# Fitting an antibody to a charged site on a Bifidobacterium protein

This site asks a binder to pair with charges of both signs, satisfy exposed backbone groups and cover small nonpolar patches without crowding the polar atoms around them. It lies across the helices, strands and loops of a septum formation initiator family protein from Bifidobacterium.

Target sequence: MTNDDTRLIQDVLDEKLAVKPSAHDIAVVQRQLGRFPRGMVAVGARCVCGNPLAVITRPLVDGRIPFPTTCYLTSPEAVKAVSKIEAAGGMTEYTRQVQEDDDVRLAYERAHRLYLAFRHELAERLGDSEEHIEGISAGGMPVRVKCLHALLGHSLVMGRGVNPIGDAVRDRITDEFDTNVCRCSVIVDDETEKEHRA

Starting antibody Fv: VH: EVQLVQSGAEVKKPGESLKISCKGSGYEFTLIWIGWVRQMPGKGLEWMGIIKPFFRDTRYSPSFQGQVTISADKSISTAYLQWSSLKASDTAMYYCAREKTRGLIQSNFDYWGQGTLVTVSS VL: QSVLTQPPSVSGAPGQRVTISCTGSSSKVEEGAAIHWYQQLPGTAPKLLIYGNNNRPSGVPDRFSGSKSGTSASLAITGLQSEDEADYYCQSFLSKSKAYVFGGGTKLTVL

In silico complex, binder last:
Amino acid sequence: MTNDDTRLIQDVLDEKLAVKPSAHDIAVVQRQLGRFPRGMVAVGARCVCGNPLAVITRPLVDGRIPFPTTCYLTSPEAVKAVSKIEAAGGMTEYTRQVQEDDDVRLAYERAHRLYLAFRHELAERLGDSEEHIEGISAGGMPVRVKCLHALLGHSLVMGRGVNPIGDAVRDRITDEFDTNVCRCSVIVDDETEKEHRA
Amino acid sequence: EVQLVQSGAEVKKPGESLKISCKGSGYEFTLIWIGWVRQMPGKGLEWMGIIKPFFRDTRYSPSFQGQVTISADKSISTAYLQWSSLKASDTAMYYCAREKTRGLIQSNFDYWGQGTLVTVSS
Amino acid sequence: QSVLTQPPSVSGAPGQRVTISCTGSSSKVEEGAAIHWYQQLPGTAPKLLIYGNNNRPSGVPDRFSGSKSGTSASLAITGLQSEDEADYYCQSFLSKSKAYVFGGGTKLTVL
């Protein structure tokens, strides 16, 4: 891990943890997932409208449940777009690229190390144990592509240039999901009734 | 420190070829979109195209498709803008610019090169 | 026929508030699309000033602010200073064509 990589991880966590999720954020994510977002400690990524698109989940949920997927995708539009790629055999094709292209392999191995370092720093700040998830990042890293949802979540939280497969998926799905354009289907009208129709 | 350093000014004649460069440093060059923007004398900014060096994935503005070639050499962290046959109307300032990496609103340009002035005259 | 339309010029005296508009073509610019703003000082490269309608990068003074309603965006500059004399460009991304587009630019003159 380079000094630049360490600074990136610290900067992202400093930024994302600086503001706790609001009651509105939690309500939006609950509707996006169809369940209460247990273990959410921060909004990891926001739409231009302010809605969460991905959240940061603590490594040890409720003090006892190991949870390796630290960057968790919540946008229904993104989930649907990614699921179409998965259903069409996209994970097999991306796995082939990771295993057969040295540039892709090295970038994906770096993404894996950055994911582990990100979760470790988060665990240290929260006082969570990483027992039972040590060395296990997400999405099949470093060797396979097993979940594009997890890889896209990583790209959204950390920004471009960290997860090459997450970035590629993000570039591919702009017709259905684009962080530069609000297409959110979920709208929650609480506390601020007068403003919420827009 | 993120930097984009462009090659020096060029004085050319119509019909000549030209390849100008933009070297990126202080970030993961191959994984980030880098674009080219033209500014004709006294005129505004025009997006020409963009490349992601990692996959050599290239996109062109319709106005520039077939008029220029955008390429990159990953080994030296350098992007290129190239003409096979310059015209007098190609006289302009040319900027390279990097797509923003942090946050989610990323189809904008957070770092710019200093510009390369290209003068094409008989 | 511009995709993003800006007034060619605006002016204001030191200390005043000025605004610069950027209106997207309804046929090409998606209503939810973000608008970004750049400042280009004379003889220099453009600099990102506002992104995502209303976000300031580090180092940009808070007297610069942005807003958006529908496909129409506005850059506001309060407490106008002589060093604000520059060209200002709005920019958006067209998701369908995967294209970046700039407005025609607005020259701000400080009287």

Binder residues are marked HC (heavy chain) or LC (light chain), and unmarked residues belong to the target. Numbering is sequential along each chain. All structures and outcomes here are computed, not measured. Each mutant is made from the best design so far, called the parent, and compared with it.

## 1. HC L31→I/R59→Y

Following HC L31→I/R59→Y, the complex is predicted to be about equally stable, and the parent stays. In CDR-H1, isoleucine rests against target G161 just as leucine does. In CDR-H2, the arginine only grazes D171 and tyrosine finds no lasting partner, so little seems to be at stake in either exchange.

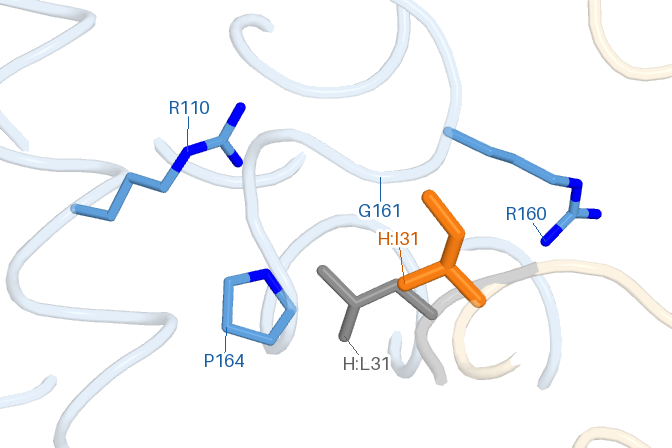
HC L31→I near target R160, G161 and P164, with the old side chain gray, the new one orange and target residues blue. Only one of the repeated predictions is pictured each time, with dashes for its possible hydrogen bonds; the text goes by what most predictions agree on, which may be fewer bonds.

## 2. LC S95→H

Carrying LC S95→H, the binder is predicted to bind worse than the parent. This CDR-L3 serine lies against target D178 and hydrogen-bonds to it. A histidine ring may be too bulky to do the same, although the mutant cannot be placed reliably enough to tell.

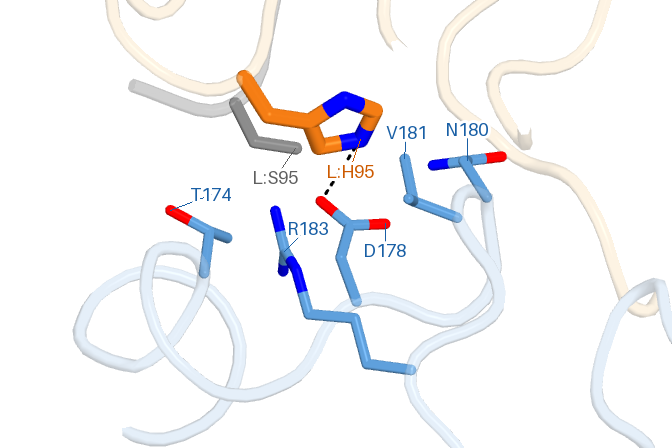
LC S95→H near target T174, D178 and R183.

## 3. HC K52→L

The HC K52→L mutant's predicted affinity stays level with the parent's, and the substitution is not kept. The CDR-H2 lysine forms a salt bridge with D171 but sits near the positive R160. Leucine removes both attraction and repulsion, which may roughly cancel.

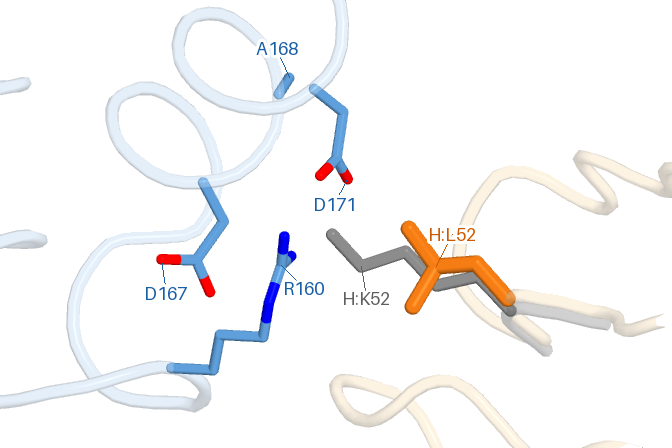
HC K52→L near target R160 and D171.

## 4. LC E30→Y/G32→Y

Following LC E30→Y/G32→Y, the modelled complex is less stable. In the parent's CDR-L1, the glutamate touches V181 and pairs with R183, while the glycine makes a backbone hydrogen bond with C182. The mutant's pose is uncertain. Lost charge or added bulk could be responsible, and the two cannot be separated here.

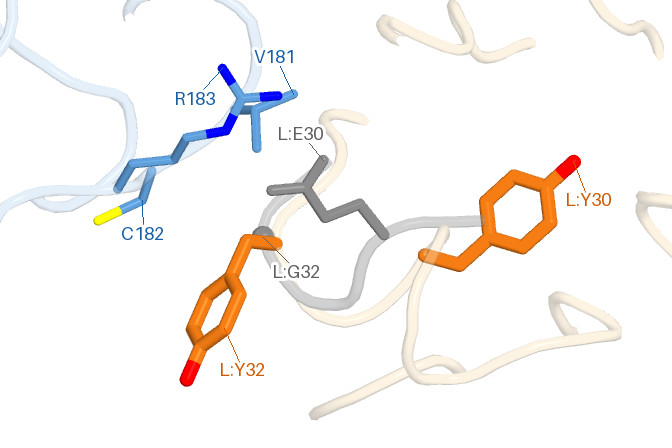
LC E30→Y/G32→Y overlaid on the parent's pose, beside target V181, C182 and R183.

## 5. HC E99→S/LC G32→E

With HC E99→S/LC G32→E, the binder is expected to bind worse than the parent. Serine cannot supply the CDR-H3 glutamate's salt bridge to R160, and the glycine facing C182 again acquires a side chain. Either could hurt, but no dependable structure emerges to show how.

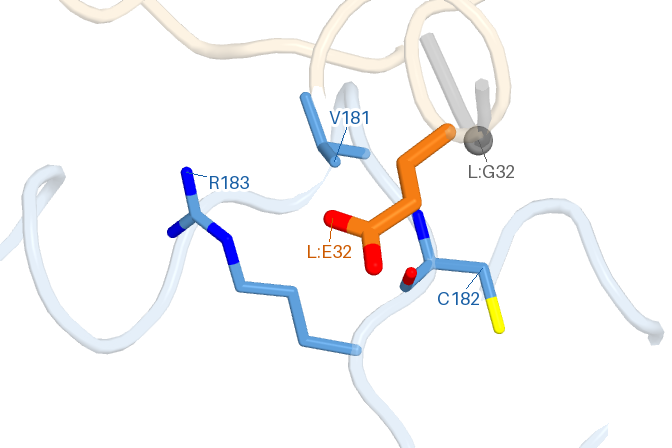
LC G32→E overlaid on the parent's pose, beside target V181, C182 and R183.

## 6. HC L104→N

The HC L104→N mutant's predicted affinity rises far above the parent's, making it the new parent. The CDR-H3 leucine contacts A45, R46, L156 and T179, while its backbone hydrogen-bonds to R170 and T179. Asparagine keeps those bonds but touches only A45 and T179.

No new contact explains the gain. One possibility is that a smaller, polar side chain sits more comfortably among the nearby backbone groups.

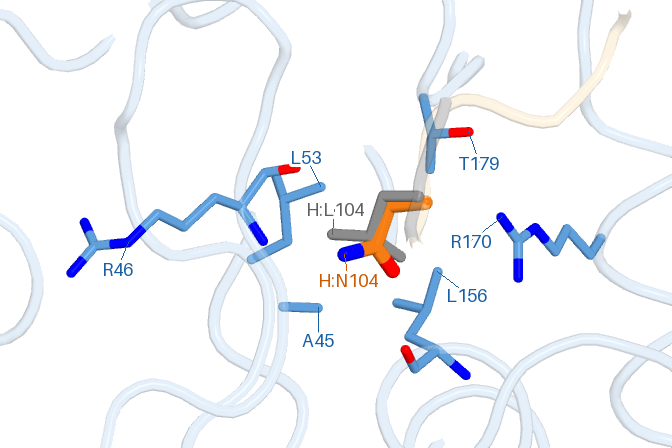
HC L104→N among target A45, R46, L156, R170 and T179.

## 7. HC F54→W/LC S95→T

Following HC F54→W/LC S95→T, the complex is predicted to be less stable. In CDR-H2, tryptophan gains a hydrogen bond to the D103 backbone but loses phenylalanine's contacts with V104 and P164. In CDR-L3, threonine keeps serine's bonds to T174 and R183 but drops the one to D178. Both enlargements give something up, so neither can be blamed alone.

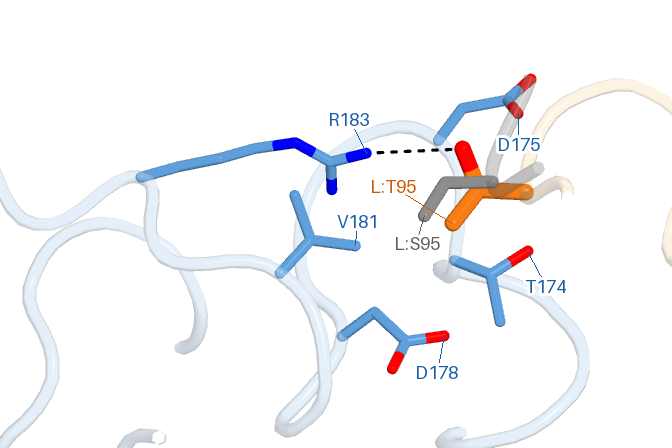
LC S95→T near target T174, D178 and R183.

## 8. HC R59→F

Carrying HC R59→F, the binder is computed to bind worse. In this parent, the arginine hydrogen-bonds to the D171 backbone, whereas phenylalanine makes no persistent contact. That bond is absent from the starting design, which may explain why mutant 1 tolerates an aromatic here.

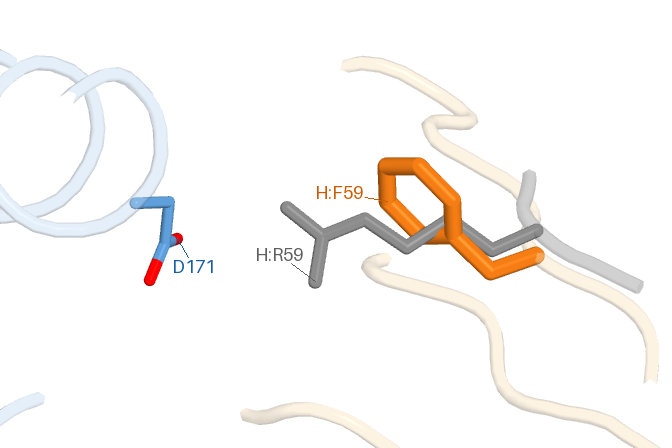
HC R59→F near target D171.

## 9. HC S107→Y

The HC S107→Y mutant's predicted affinity sinks below the parent's. The CDR-H3 serine hydrogen-bonds to N180 through both backbone and side chain. Tyrosine leans on D178 and N180 but makes neither bond, suggesting that extra surface is a poor substitute for polar pairing here.

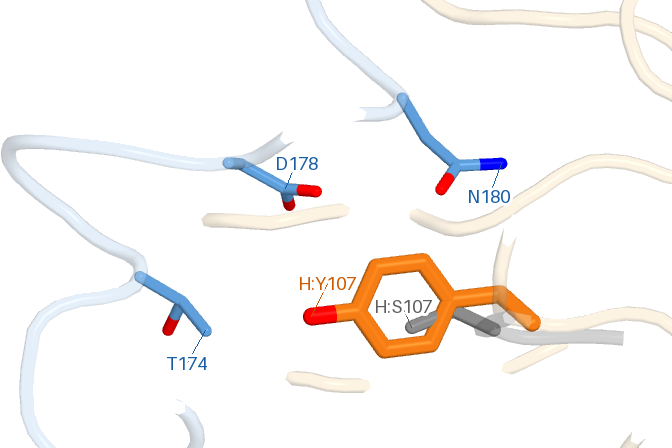
HC S107→Y near target D178 and N180.

## 10. LC A34→Y

Following LC A34→Y, the modelled complex is far less stable. Tyrosine preserves this CDR-L1 alanine's contacts with V48 and N180, including the backbone bond to N180. The losses lie elsewhere: HC I105 leaves V48, and the backbone bonds from HC S107 to N180 and LC G32 to C182 disappear. The ring probably pushes its neighbours out of position.

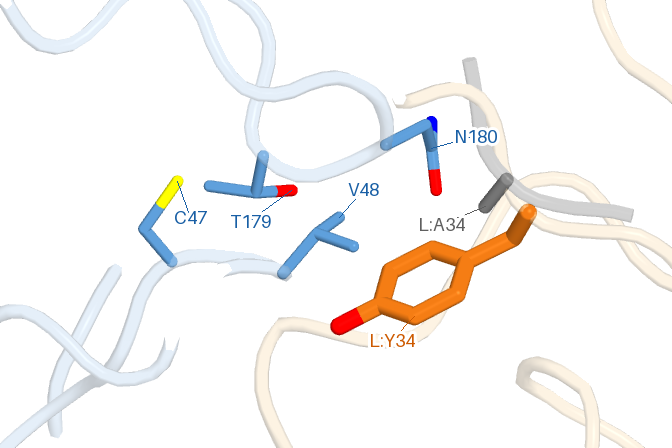
LC A34→Y near target V48 and N180.

## 11. LC G32→I

Carrying LC G32→I, the binder is predicted to bind far worse. Isoleucine only brushes V181 and loses the backbone bond to C182, while LC E30 separates from V181 and R183. The loop may need glycine's small size or flexibility, a reading that also fits mutants 4 and 5.

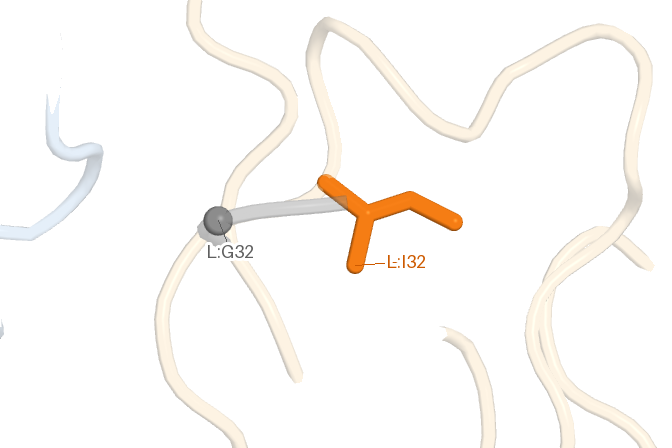
LC G32→I, with the parent overlaid on the mutant's pose and no target residue near enough to draw.

## 12. HC G103→Q

The HC G103→Q mutant's computed affinity stays about level, so the parent is retained. This CDR-H3 glycine scarcely reaches R170. Glutamine hydrogen-bonds to E15, and HC R102 gains a salt bridge with D11. The cost of ordering these side chains and stripping away their water may offset the new bonds.

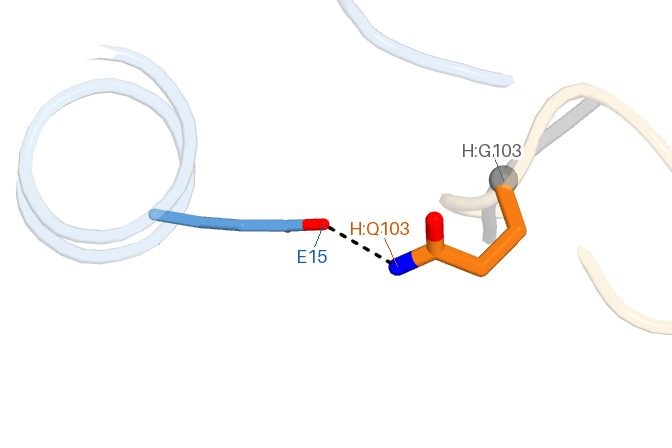
HC G103→Q near target E15.

## 13. HC E28→N/N104→T

Following HC E28→N/N104→T, the complex is predicted to be more stable, and both substitutions carry forward. In CDR-H1, a glutamate with no regular partner becomes an asparagine that skims R110 and G161. In CDR-H3, threonine keeps the backbone bonds to R170 and T179, touches A45 and L156, and hydrogen-bonds to the R46 backbone.

Nearby, HC Q106 gains a bond to D178 and LC H36 one to N180, while HC Q106 and HC S107 lose backbone bonds to N180. Threonine has the richer contacts of the two new residues, but its contribution is not isolated.

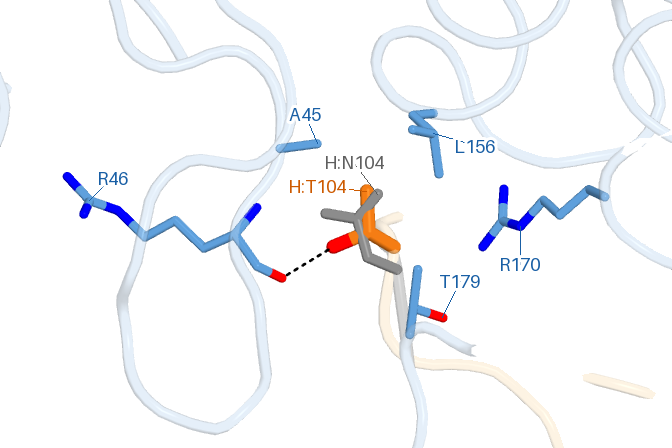
HC N104→T among target A45, R46, L156, R170 and T179.

## 14. HC F54→L

Carrying HC F54→L, the binder is predicted to bind better and becomes the parent. Leucine keeps the contacts with D103 and V104 but gives up A107 and P164. Meanwhile HC F55 reaches V104, framework residue HC K74 settles against D103, and HC R59 bonds to the D171 backbone. A smaller side chain may let the surrounding residues seat more closely.

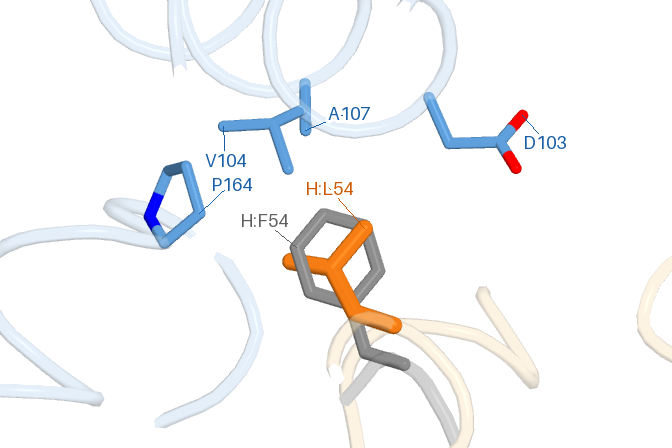
HC F54→L near target D103, V104, A107 and P164.

## 15. HC E99→Y/R102→E

The HC E99→Y/R102→E mutant's predicted affinity falls far below the parent's. Tyrosine still lies against R160 and adds a bond to N180, but cannot form the salt bridge. The arginine's contact with L8 and salt bridge to E15 also vanish, with glutamate finding no replacement. Losing both CDR-H3 charge pairs plausibly explains the drop, though their shares are unknown.

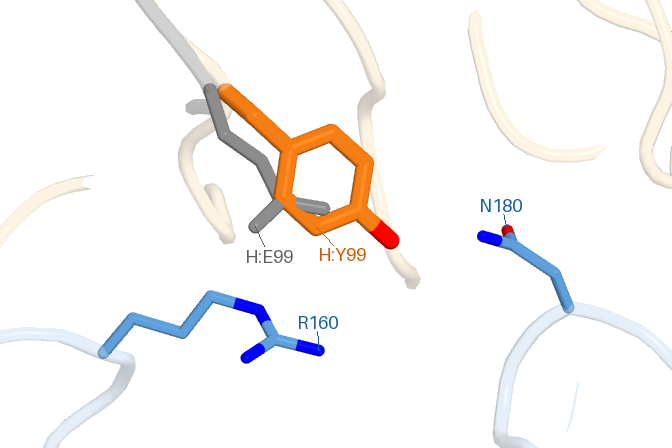
HC E99→Y near target R160 and N180.

## 16. HC T101→S

Following HC T101→S, the modelled complex is less stable. Both residues touch R160 and share a backbone hydrogen bond with it, so the local contacts do not explain the result. Farther away, HC K74 no longer rests on D103. Threonine's methyl group may help hold CDR-H3 in shape.

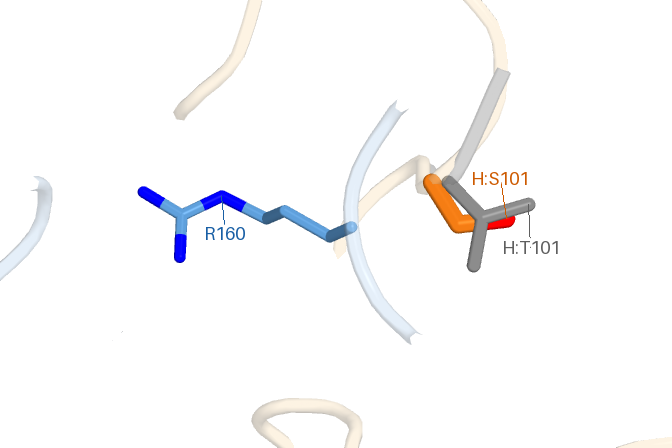
HC T101→S beside target R160.

## 17. LC A33→I/S95→K

With LC A33→I/S95→K, the binder is expected to bind far worse. In CDR-L1, isoleucine remains, like alanine, at the fringe of N180 and V181. Lysine loses serine's hydrogen bonds to T174, D178 and R183 and brings a positive charge near R183. It is the likelier cause, although it is not tested alone.

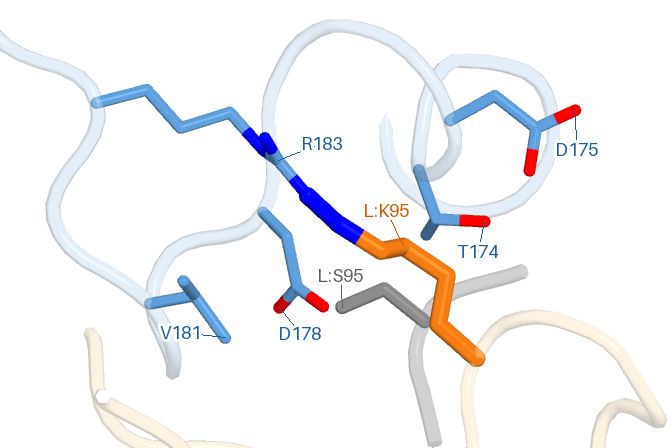
LC S95→K near target T174, D178 and R183.

## What the target wants from a binder

The best design is mutant 14, which carries HC E28→N/F54→L/L104→T relative to the start. It is predicted to bind far better than the starting Fv, with a confidently modelled interface.

Final sequence: VH: EVQLVQSGAEVKKPGESLKISCKGSGYNFTLIWIGWVRQMPGKGLEWMGIIKPLFRDTRYSPSFQGQVTISADKSISTAYLQWSSLKASDTAMYYCAREKTRGTIQSNFDYWGQGTLVTVSS VL: QSVLTQPPSVSGAPGQRVTISCTGSSSKVEEGAAIHWYQQLPGTAPKLLIYGNNNRPSGVPDRFSGSKSGTSASLAITGLQSEDEADYYCQSFLSKSKAYVFGGGTKLTVL

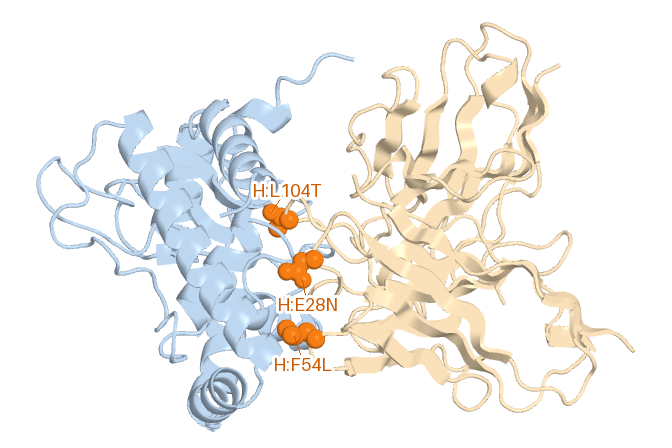
The final complex, with the target pale blue, the binder pale orange and the side chains that differ from the start shown as orange spheres.

The predictions favor a small polar side chain over leucine at HC 104, with its backbone bonded to R170 and T179. At HC 54, against D103 and V104, they prefer leucine to phenylalanine. They support keeping HC R59 for the D171 backbone, HC T101 beside R160, and serine at HC 107. The charge pairs of HC E99 with R160 and HC R102 with E15 also appear worth preserving, as does that of LC E30 with R183, though this evidence comes only from double mutants.

Along the target loop from T174 to R183, the predictions favor small residues that allow close hydrogen bonding: glycine at LC 32, alanine at LC 34 and serine at LC 95. They disfavor added bulk against this loop, and probably also a positive charge beside R183.